Reshaping a nanobody against a TusA family sulfurtransferase

The starting design is a nanobody modelled with all three binding loops against a TusA family sulfurtransferase from Actinomycetes. Every structure and every effect on binding described here is computed, not measured.

The target sequence: MPVRPTAEDTPPPAVVVDAGGEPWERVEPLLTRRVEALPRASVLELLATGPGVHTALPGWCAARGHALSAGPRNGAASVFRIAKNTLPAVPSPPEM

The starting nanobody: QVQLVESGGGLVQPGGSLRLSCAASGFAISENAMYWVRQAPGKGPEWLSHMSFDGKYIKYTDSVKGRFTISRDNAKNTLYLQMNSLKPDDTAVYYCVAIVIDYYAREYWGQGTQVTVSS

Co-folded model of the target and the binder:
């Protein structure tokens, strides 16, 4: 079972962004705007199959202190979970 | 329940090598971002390396780049850190860290393994 926040018994609502087959250069600005609008520690699910998204997303998240995991275990690598600013417990995330 | 257990630390001379292991349970390392972090005496934590869920995005902090290599064995659910050309400045407790995302994200740390580099 996942560890829950001490202040809430219910999980925060997930935000889903369906970017379809759009390439990374089109997905990135949308993702930036949607993640900026989220509360801290919120989770966004990105549905994306477009060129460059899979390869660019880990670095994009790391640069912003966001955590990233794969989606459903059925092999749908086009589903990503992004947790906003979950790394600020780290005083200085490395610039890579 | 999520657990991370580091091993492989010890005392080594400068220029030596060590390989750290991090055995994970309660989640799949193949689905989550994994990190190595160290904390030297009297200093804050230093995030050394990051491996993405698919193992293809790998980053190192400058102080270890070229000397340390992060890797994993998904079948054993185990993360590794190969440390070569060790220096006294590498003396620290080394931690494996996972960010596990379900409905929300949680940060899990192992207990740490001591690495001491001295002549």
């Amino acid at each position: 079972m996942p560890v829950r926040p001490t202040a809430e018994d219910t999980p925060p609502p997930a935000v889903v962004v369906d970017a379809g087959g759009e390439p990374w250069e089109r997905v990135e600005p949308l993702l930036t705007r949607r993640v900026e609008a989220l509360p801290r520690a919120s989770v966004l699910e990105l549905l994306a199959t477009g060129p460059g998204v899979h390869t660019a997303l880990p670095g994009w998240c790391a640069a912003r202190g966001h955590a990233l995991s794969a989606g459903p275990r059925n092999g749908a690598a086009s589903v990503f979970r992004i947790a906003k600013n979950t790394l600020p417990a780290v005083p200085s995330p490395p610039e890579m | 329940q999520v657990q991370l257990v580091e091993s492989g630390g010890g005392l080594v001379q400068p220029g030596g090598s060590l390989r750290l292991s991090c055995a994970a349970s309660g989640f799949a390392i193949s689905e989550n971002a994994m990190y190595w972090v160290r904390q030297a005496p009297g200093k804050g934590p230093e995030w050394l390396s990051h491996m993405s869920f698919d193992g293809k995005y790998i980053k190192y902090t400058d102080s270890v780049k070229g000397r340390f290599t992060i890797s994993r064995d998904n079948a054993k659910n185990t993360l590794y850190l190969q440390m070569n050309s060790l220096k006294p400045d590498d003396t620290a407790v080394y931690y494996c860290v996972a960010i596990v995302i379900d409905y929300y994200a949680r940060e899990y740390w192992g207990q740490g393994t001591q690495v001491t580099v001295s002549s």

Numbering runs sequentially along each chain, with no antibody scheme. In CDR1, Glu31 forms a backbone hydrogen bond with target Ala70. In CDR2, Phe53 and Tyr57 cover the target's helix around Pro58 and the neighboring strand. In CDR3, Ile101 sits among target strand residues Val43, Ala67, Leu68, Ser69, Arg81 and Ala83. Each candidate is made from the best design so far, called the parent sequence, and compared with it. Substitutions are always in the nanobody.

What happens with glycine in place of Ile101, which lies against those strands?

Result: The calculation strongly disfavors it and finds no reliable placement for the nanobody. Glycine probably leaves the strand patch uncovered and makes the loop floppier.

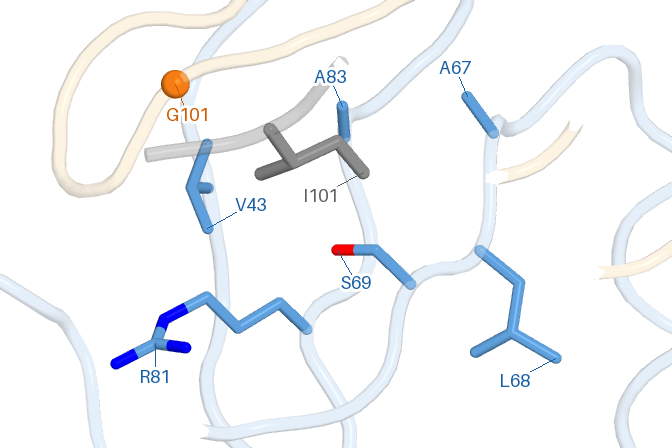
Glycine in place of Ile101 near target Val43, Leu68 and Ala83, with the old side chain gray, the new residue orange and target residues blue. Only one of the repeated predictions is pictured each time, with dashes for its possible hydrogen bonds; a bond that most other predictions lack is treated as absent in the text.

How about glutamate in place of Ile101, along with arginine in place of Lys59, which has no consistent target contact?

Result: This candidate comes out far behind in the prediction, with no dependable binding geometry. Burying a charge against target Val43 and Ala83 is a likely cost, though the substitutions are not separated.

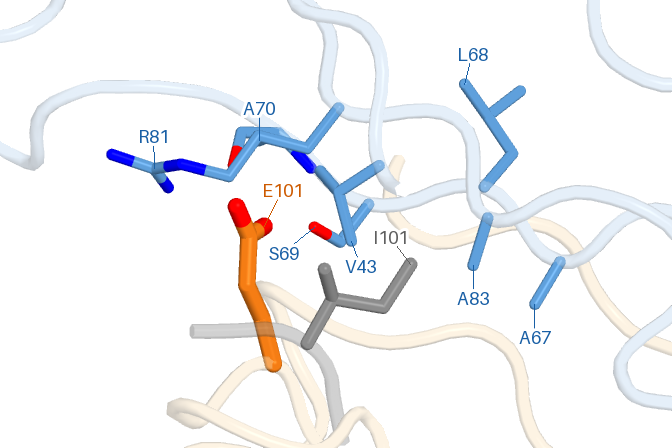
Glutamate in place of Ile101, overlaid on the earlier pose near target Val43, Arg81 and Ala83.

Nanobody Asp54 hydrogen-bonds to target His54, Tyr57 rests on target Pro58, Gly59 and Ala62, and Arg106 grazes target Thr6. What of histidine in place of Asp54, tryptophan in place of Tyr57 and lysine in place of Arg106?

Result: The trio is disfavored, and its placement is uncertain. The larger rings may crowd the helix, but no single substitution can be blamed.

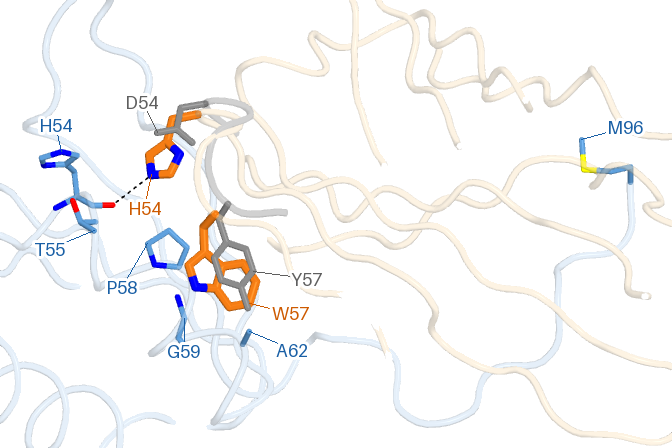
Tryptophan in place of Tyr57 and histidine in place of Asp54, near target His54, Pro58 and Ala62.

How does the strand patch respond to valine in place of Ile101?

Result: Valine is favored by the calculation and enters the parent sequence. It touches the same target residues and adds a backbone hydrogen bond to Ser69, which also gains a hydrogen bond from nanobody Asn32. One carbon smaller but still branched and hydrophobic, valine may let the loop settle closer.

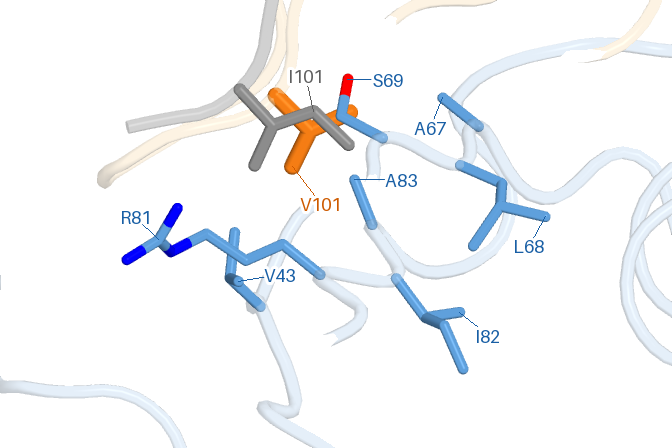
Valine in place of Ile101 among target Val43, Ser69 and Ala83.

Nanobody Phe53 now touches target His54, Pro58, Leu68, Ala70 and Phe80. What does leucine in place of Phe53 do?

Result: It comes out behind in the prediction. Leucine reaches target Pro58, Leu68 and Ser69 but loses His54, Ala70 and Phe80, suggesting that it fills the site less well in this parent sequence.

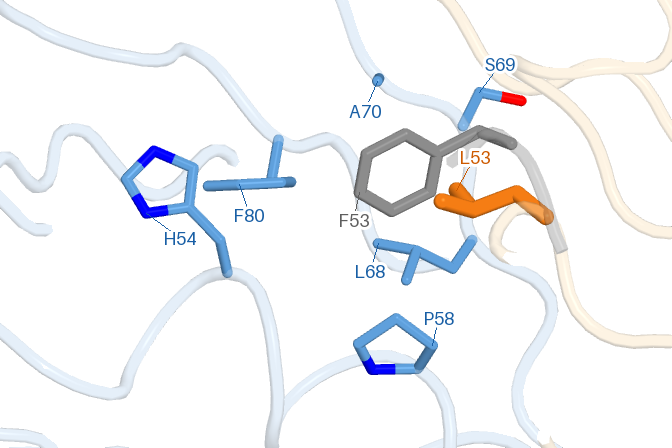
Leucine in place of Phe53 near target Pro58, Leu68 and Phe80.

What about glutamate in place of that same Phe53, with asparagine in place of Asp102 and histidine in place of Tyr104? Asp102 skims target Val43 and Arg81, while Tyr104 leans on target Pro11.

Result: The combination is heavily disfavored, and no convincing complex emerges. A charge beside target Leu68 and Phe80 is a plausible cause, although the CDR3 substitutions may contribute.

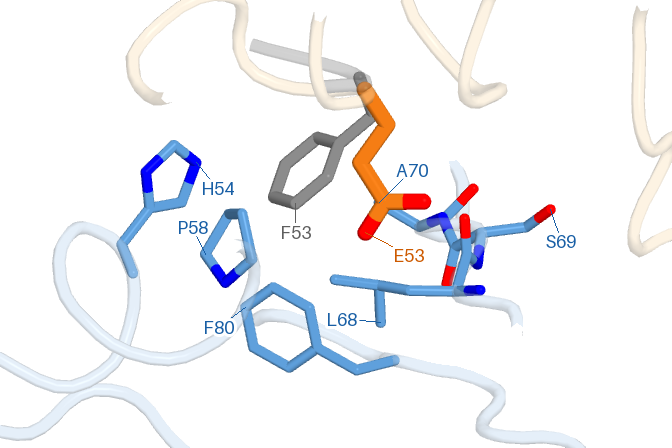
Glutamate in place of Phe53, overlaid on the earlier pose near target Leu68 and Phe80.

Nanobody Asp102 and Tyr103 both brush target Val43. What follows from glutamate in place of Asp102 and glutamine in place of Tyr103?

Result: The prediction puts this pair far behind and cannot settle on a placement. Such light contacts do not explain so large a loss.

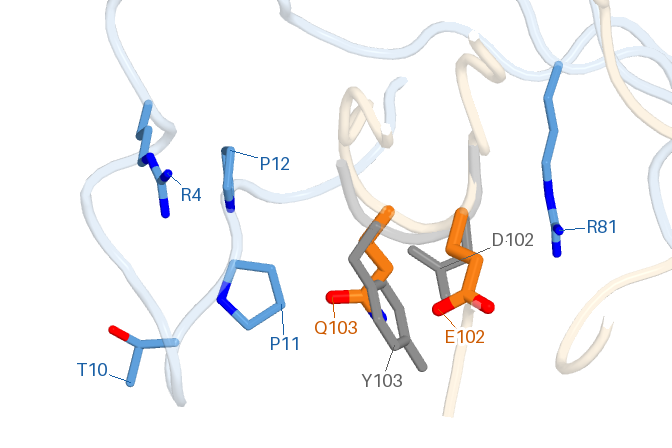
Glutamine in place of Tyr103 and glutamate in place of Asp102, near target Pro11 and Arg81.

Nanobody Glu31 lies against target Ala70, backbone bonded to backbone, and Tyr35 just reaches target Leu87. How do leucine in place of Glu31 and phenylalanine in place of Tyr35 fare?

Result: The pair comes out ahead, and both are carried forward. Leu31 keeps the Ala70 contacts, while Phe35 sits more fully against Leu87. Dropping the hydroxyl may suit that hydrophobic neighbor, but the credit belongs to the pair.

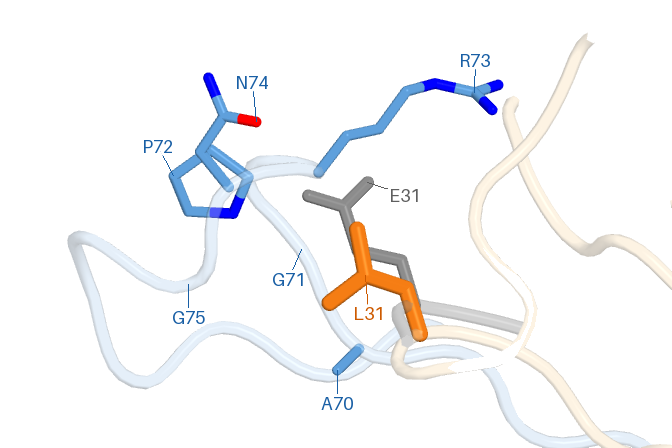
Leucine in place of Glu31 beside target Ala70 through Gly75.

Nanobody Val101 covers the strand patch and bonds to target Ser69. What happens with leucine in place of Val101?

Result: Leucine is strongly disfavored, leaving the complex poorly defined. It branches farther from the backbone than valine or isoleucine, so shape seems to matter here as well as hydrophobicity.

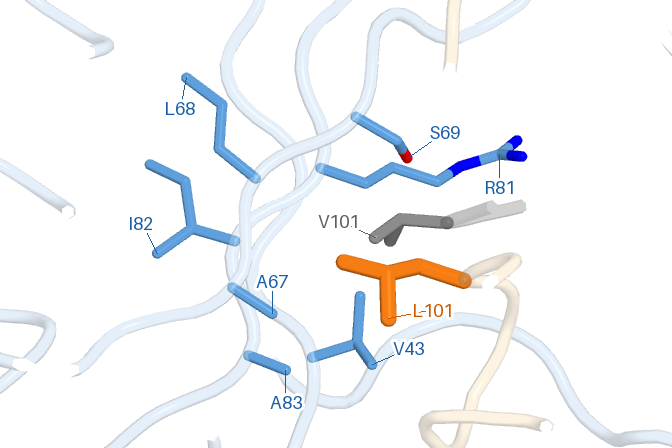
Leucine in place of Val101 near target Val43, Ser69 and Ala83.

What if glutamate returns in place of Leu31, beside target Ala70, and isoleucine goes in place of both Val101 and Val100, which grazes target Ser69?

Result: This candidate falls behind in the prediction. Positions 31 and 100 keep their contacts. Ile101 additionally reaches target Ile82 but loses the backbone bond to Ser69, consistent with the earlier preference for valine, though not an isolated test.

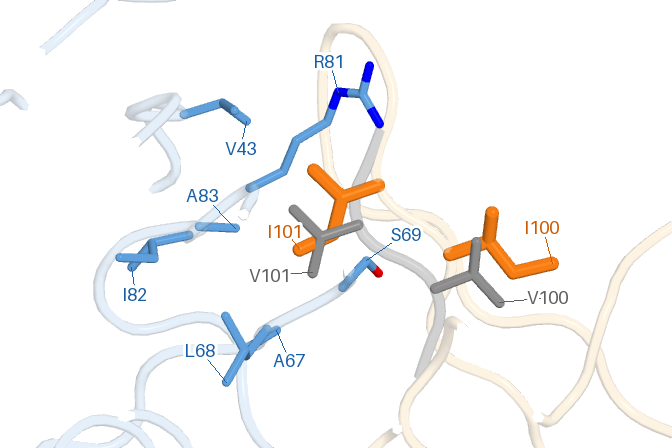
Isoleucine in place of Val101 and Val100, near target Ser69 and Ile82.

In the parent sequence, Leu31 meets target Ala70 and Asp102 forms a salt bridge with target Arg73. What of serine in place of Leu31 and tyrosine in place of Asp102?

Result: The calculation finds them about level with the parent sequence, which stays. Ser31 retains the backbone bond, and Tyr102 rests on target Arg81, perhaps offsetting the lost salt bridge.

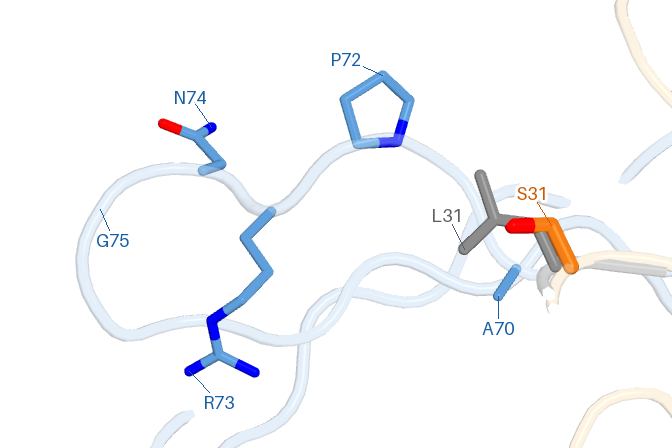
Serine in place of Leu31 near target Ala70 and Arg73.

Nanobody Leu31 bonds to target Ala70, and Asn32 and Val101 to target Ser69. How about phenylalanine in place of both Leu31 and Val101, with histidine in place of Asn32?

Result: The set lands far behind, without a trustworthy placement. A ring at 101 may be too bulky, though the CDR1 substitutions could also hurt.

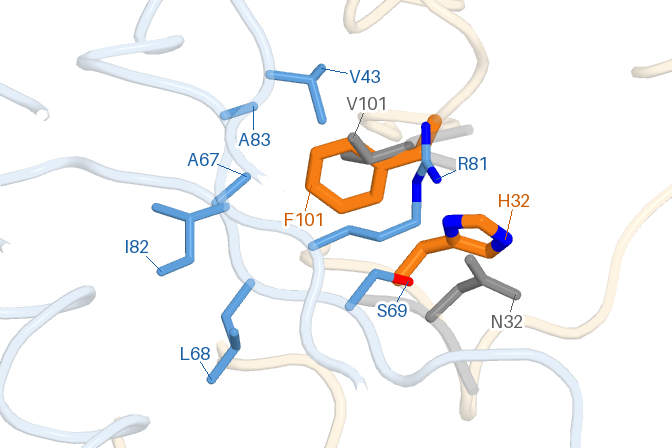
Phenylalanine in place of Val101 and histidine in place of Asn32, near target Val43 and Ser69.

Nanobody Lys56 makes no lasting contact with the target. What does isoleucine in place of Lys56 do?

Result: The prediction is essentially unchanged, and the parent sequence is kept. Isoleucine also finds no steady partner, which probably explains the tie.

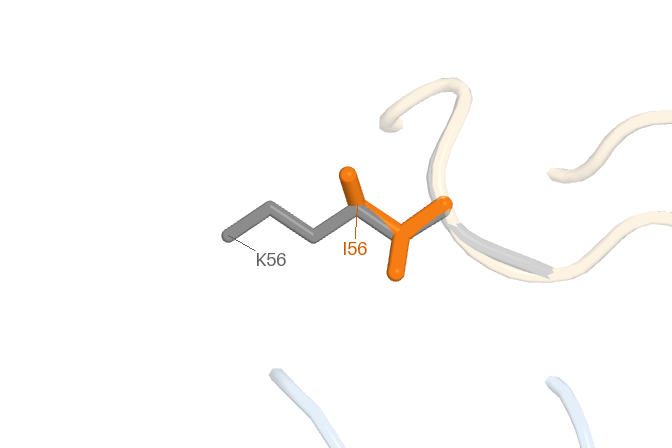
Isoleucine in place of Lys56, with no target residue close enough to draw.

What about serine in place of Leu31 alone, next to target Ala70?

Result: It is neither favored nor disfavored, so leucine stays. Serine keeps the backbone bond and adds another hydrogen bond to the Ala70 backbone, while the nanobody shifts and trades contacts elsewhere. A hydrophobic side chain appears unnecessary here.

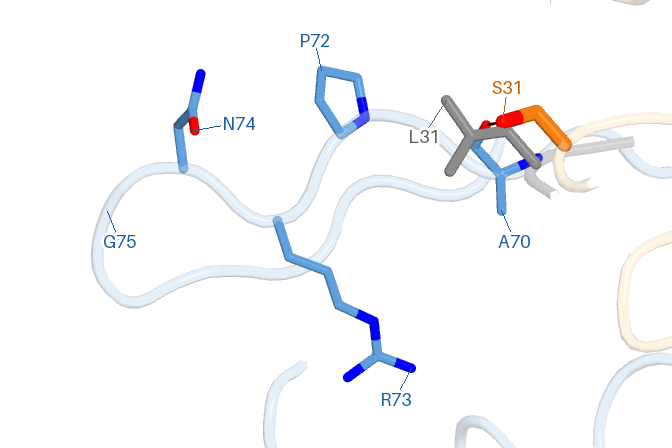
Serine in place of Leu31 beside target Ala70 and Pro72.

Nanobody Asn32 hydrogen-bonds to target Ser69, and Ser52 sits against target Pro58. How do arginine in place of Asn32 and threonine in place of Ser52 fare?

Result: The calculation heavily disfavors them and yields no clear binding mode. Long arginine may disrupt the Ser69 bond, or threonine's extra methyl may crowd Pro58.

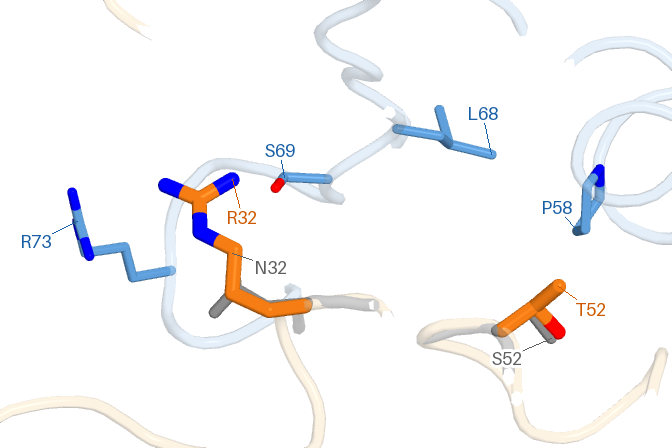
Arginine in place of Asn32 and threonine in place of Ser52, overlaid on the earlier pose near target Pro58 and Ser69.

Nanobody Glu107 lightly contacts target Thr86, Pro88 and Ser92. What comes of glutamine in place of Glu107?

Result: It finishes roughly even and is not adopted. The nanobody shifts, and glutamine grazes only Pro88. The charge at this peripheral position seems to matter little.

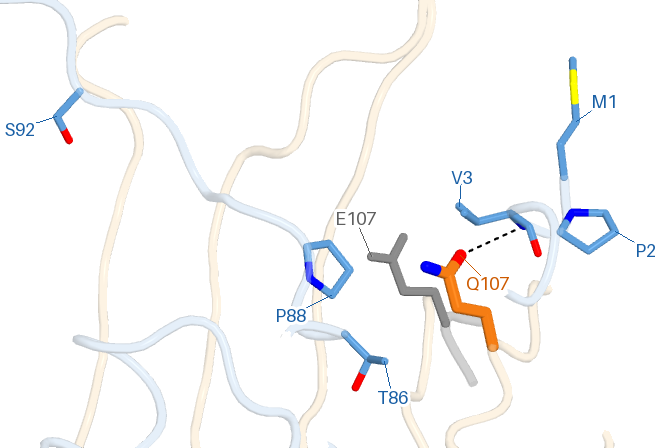
Glutamine in place of Glu107 near target Thr86, Pro88 and Ser92.

Nanobody Tyr57 covers the target helix, and Asp102 pairs with target Arg73. What happens with leucine in place of Tyr57 and proline in place of Asp102?

Result: This candidate comes out far behind. Leu57 only skims target Pro58 and Ala62, Pro102 only skims Thr10 and Arg81, and nanobody Ser52 and Asp54 lose contacts too. Poorer helix coverage and a proline-constrained loop are both possible causes.

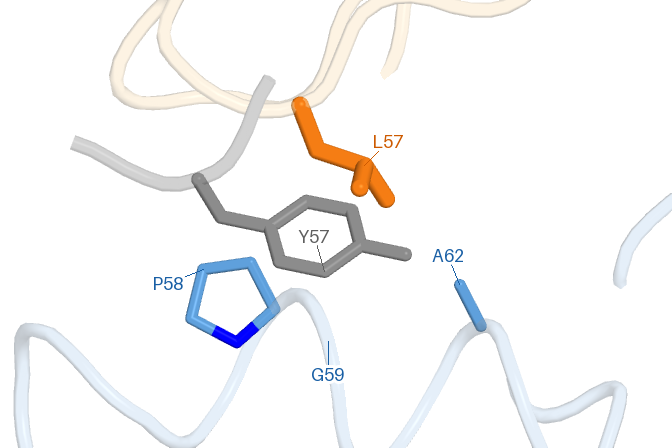
Leucine in place of Tyr57 near target Pro58, Gly59 and Ala62.

Nanobody Phe53 spans the site around target Pro58, Leu68 and Phe80, Lys56 has no steady partner, and Val100 grazes target Ser69. What of leucine in place of Phe53, with isoleucine in place of both Lys56 and Val100?

Result: The calculation favors the combination, which becomes the parent sequence. Leu53 touches target Pro58, Leu68 and Ser69, and neither isoleucine adds a contact. The nanobody shifts, bringing its Phe35 onto target Pro88 and Val90 and its His50 onto Leu87, while losing contacts that include the hydrogen bond to target His54. Leu53 alone was disfavored in an earlier parent sequence and Ile56 alone was neutral, so context probably matters. A similar shift with Ser31 brought no gain, so contacts do not fully explain this one.

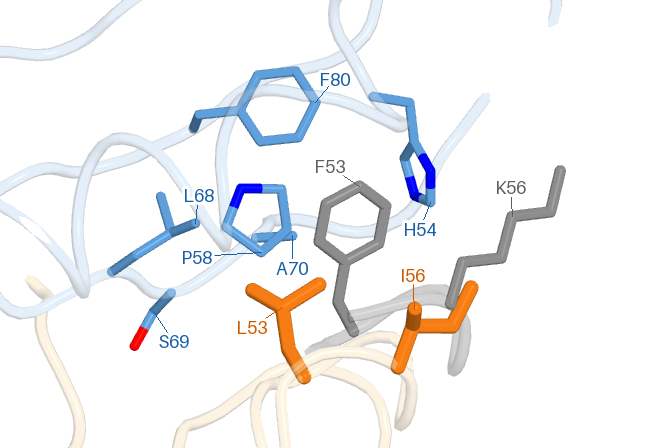
Leucine in place of Phe53 and isoleucine in place of Lys56, with target Pro58, Leu68 and Ser69.

That candidate is the best overall, far ahead of the start in the prediction and with a confidently modelled interface. It carries Leu31, Phe35, Leu53, Ile56, Ile100 and Val101.

Its sequence: QVQLVESGGGLVQPGGSLRLSCAASGFAISLNAMFWVRQAPGKGPEWLSHMSLDGIYIKYTDSVKGRFTISRDNAKNTLYLQMNSLKPDDTAVYYCVAIIVDYYAREYWGQGTQVTVSS

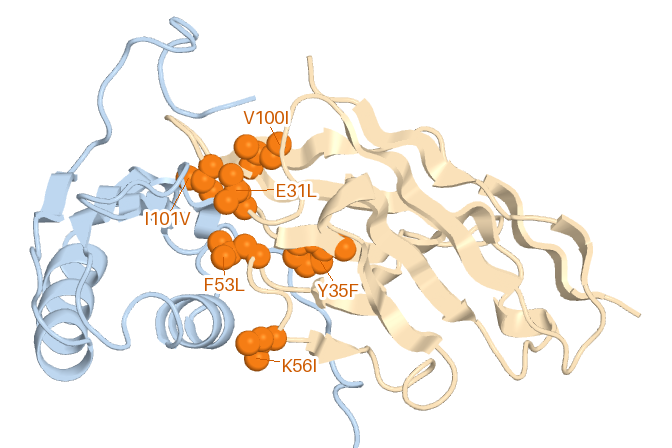
The final complex, with the target pale blue, the nanobody pale orange and side chains that differ from the start as orange spheres.

What does this target want from a binder? The predictions most clearly favor valine at nanobody position 101, compact and hydrophobic against the strands, with its backbone bonded to target Ser69. Isoleucine is second best. Glycine and leucine are strongly disfavored, as are the candidates containing glutamate or phenylalanine there.

Around that anchor, the favored designs keep Asn32 bonded to target Ser69 and the backbone of position 31 bonded to target Ala70, with leucine or serine serving about equally. They put tyrosine at 57 against the helix, phenylalanine at 35 against the target's Leu87 loop, and a hydrophobic residue at 53, whose best size depends on the surrounding sequence. Positions 56 and 107 tolerate the substitutions tried. On the weaker evidence of combined substitutions, the predictions argue against a charge at 53, bulkier residues at 32, proline at 102, and replacing the tyrosines at 57, 103 and 104.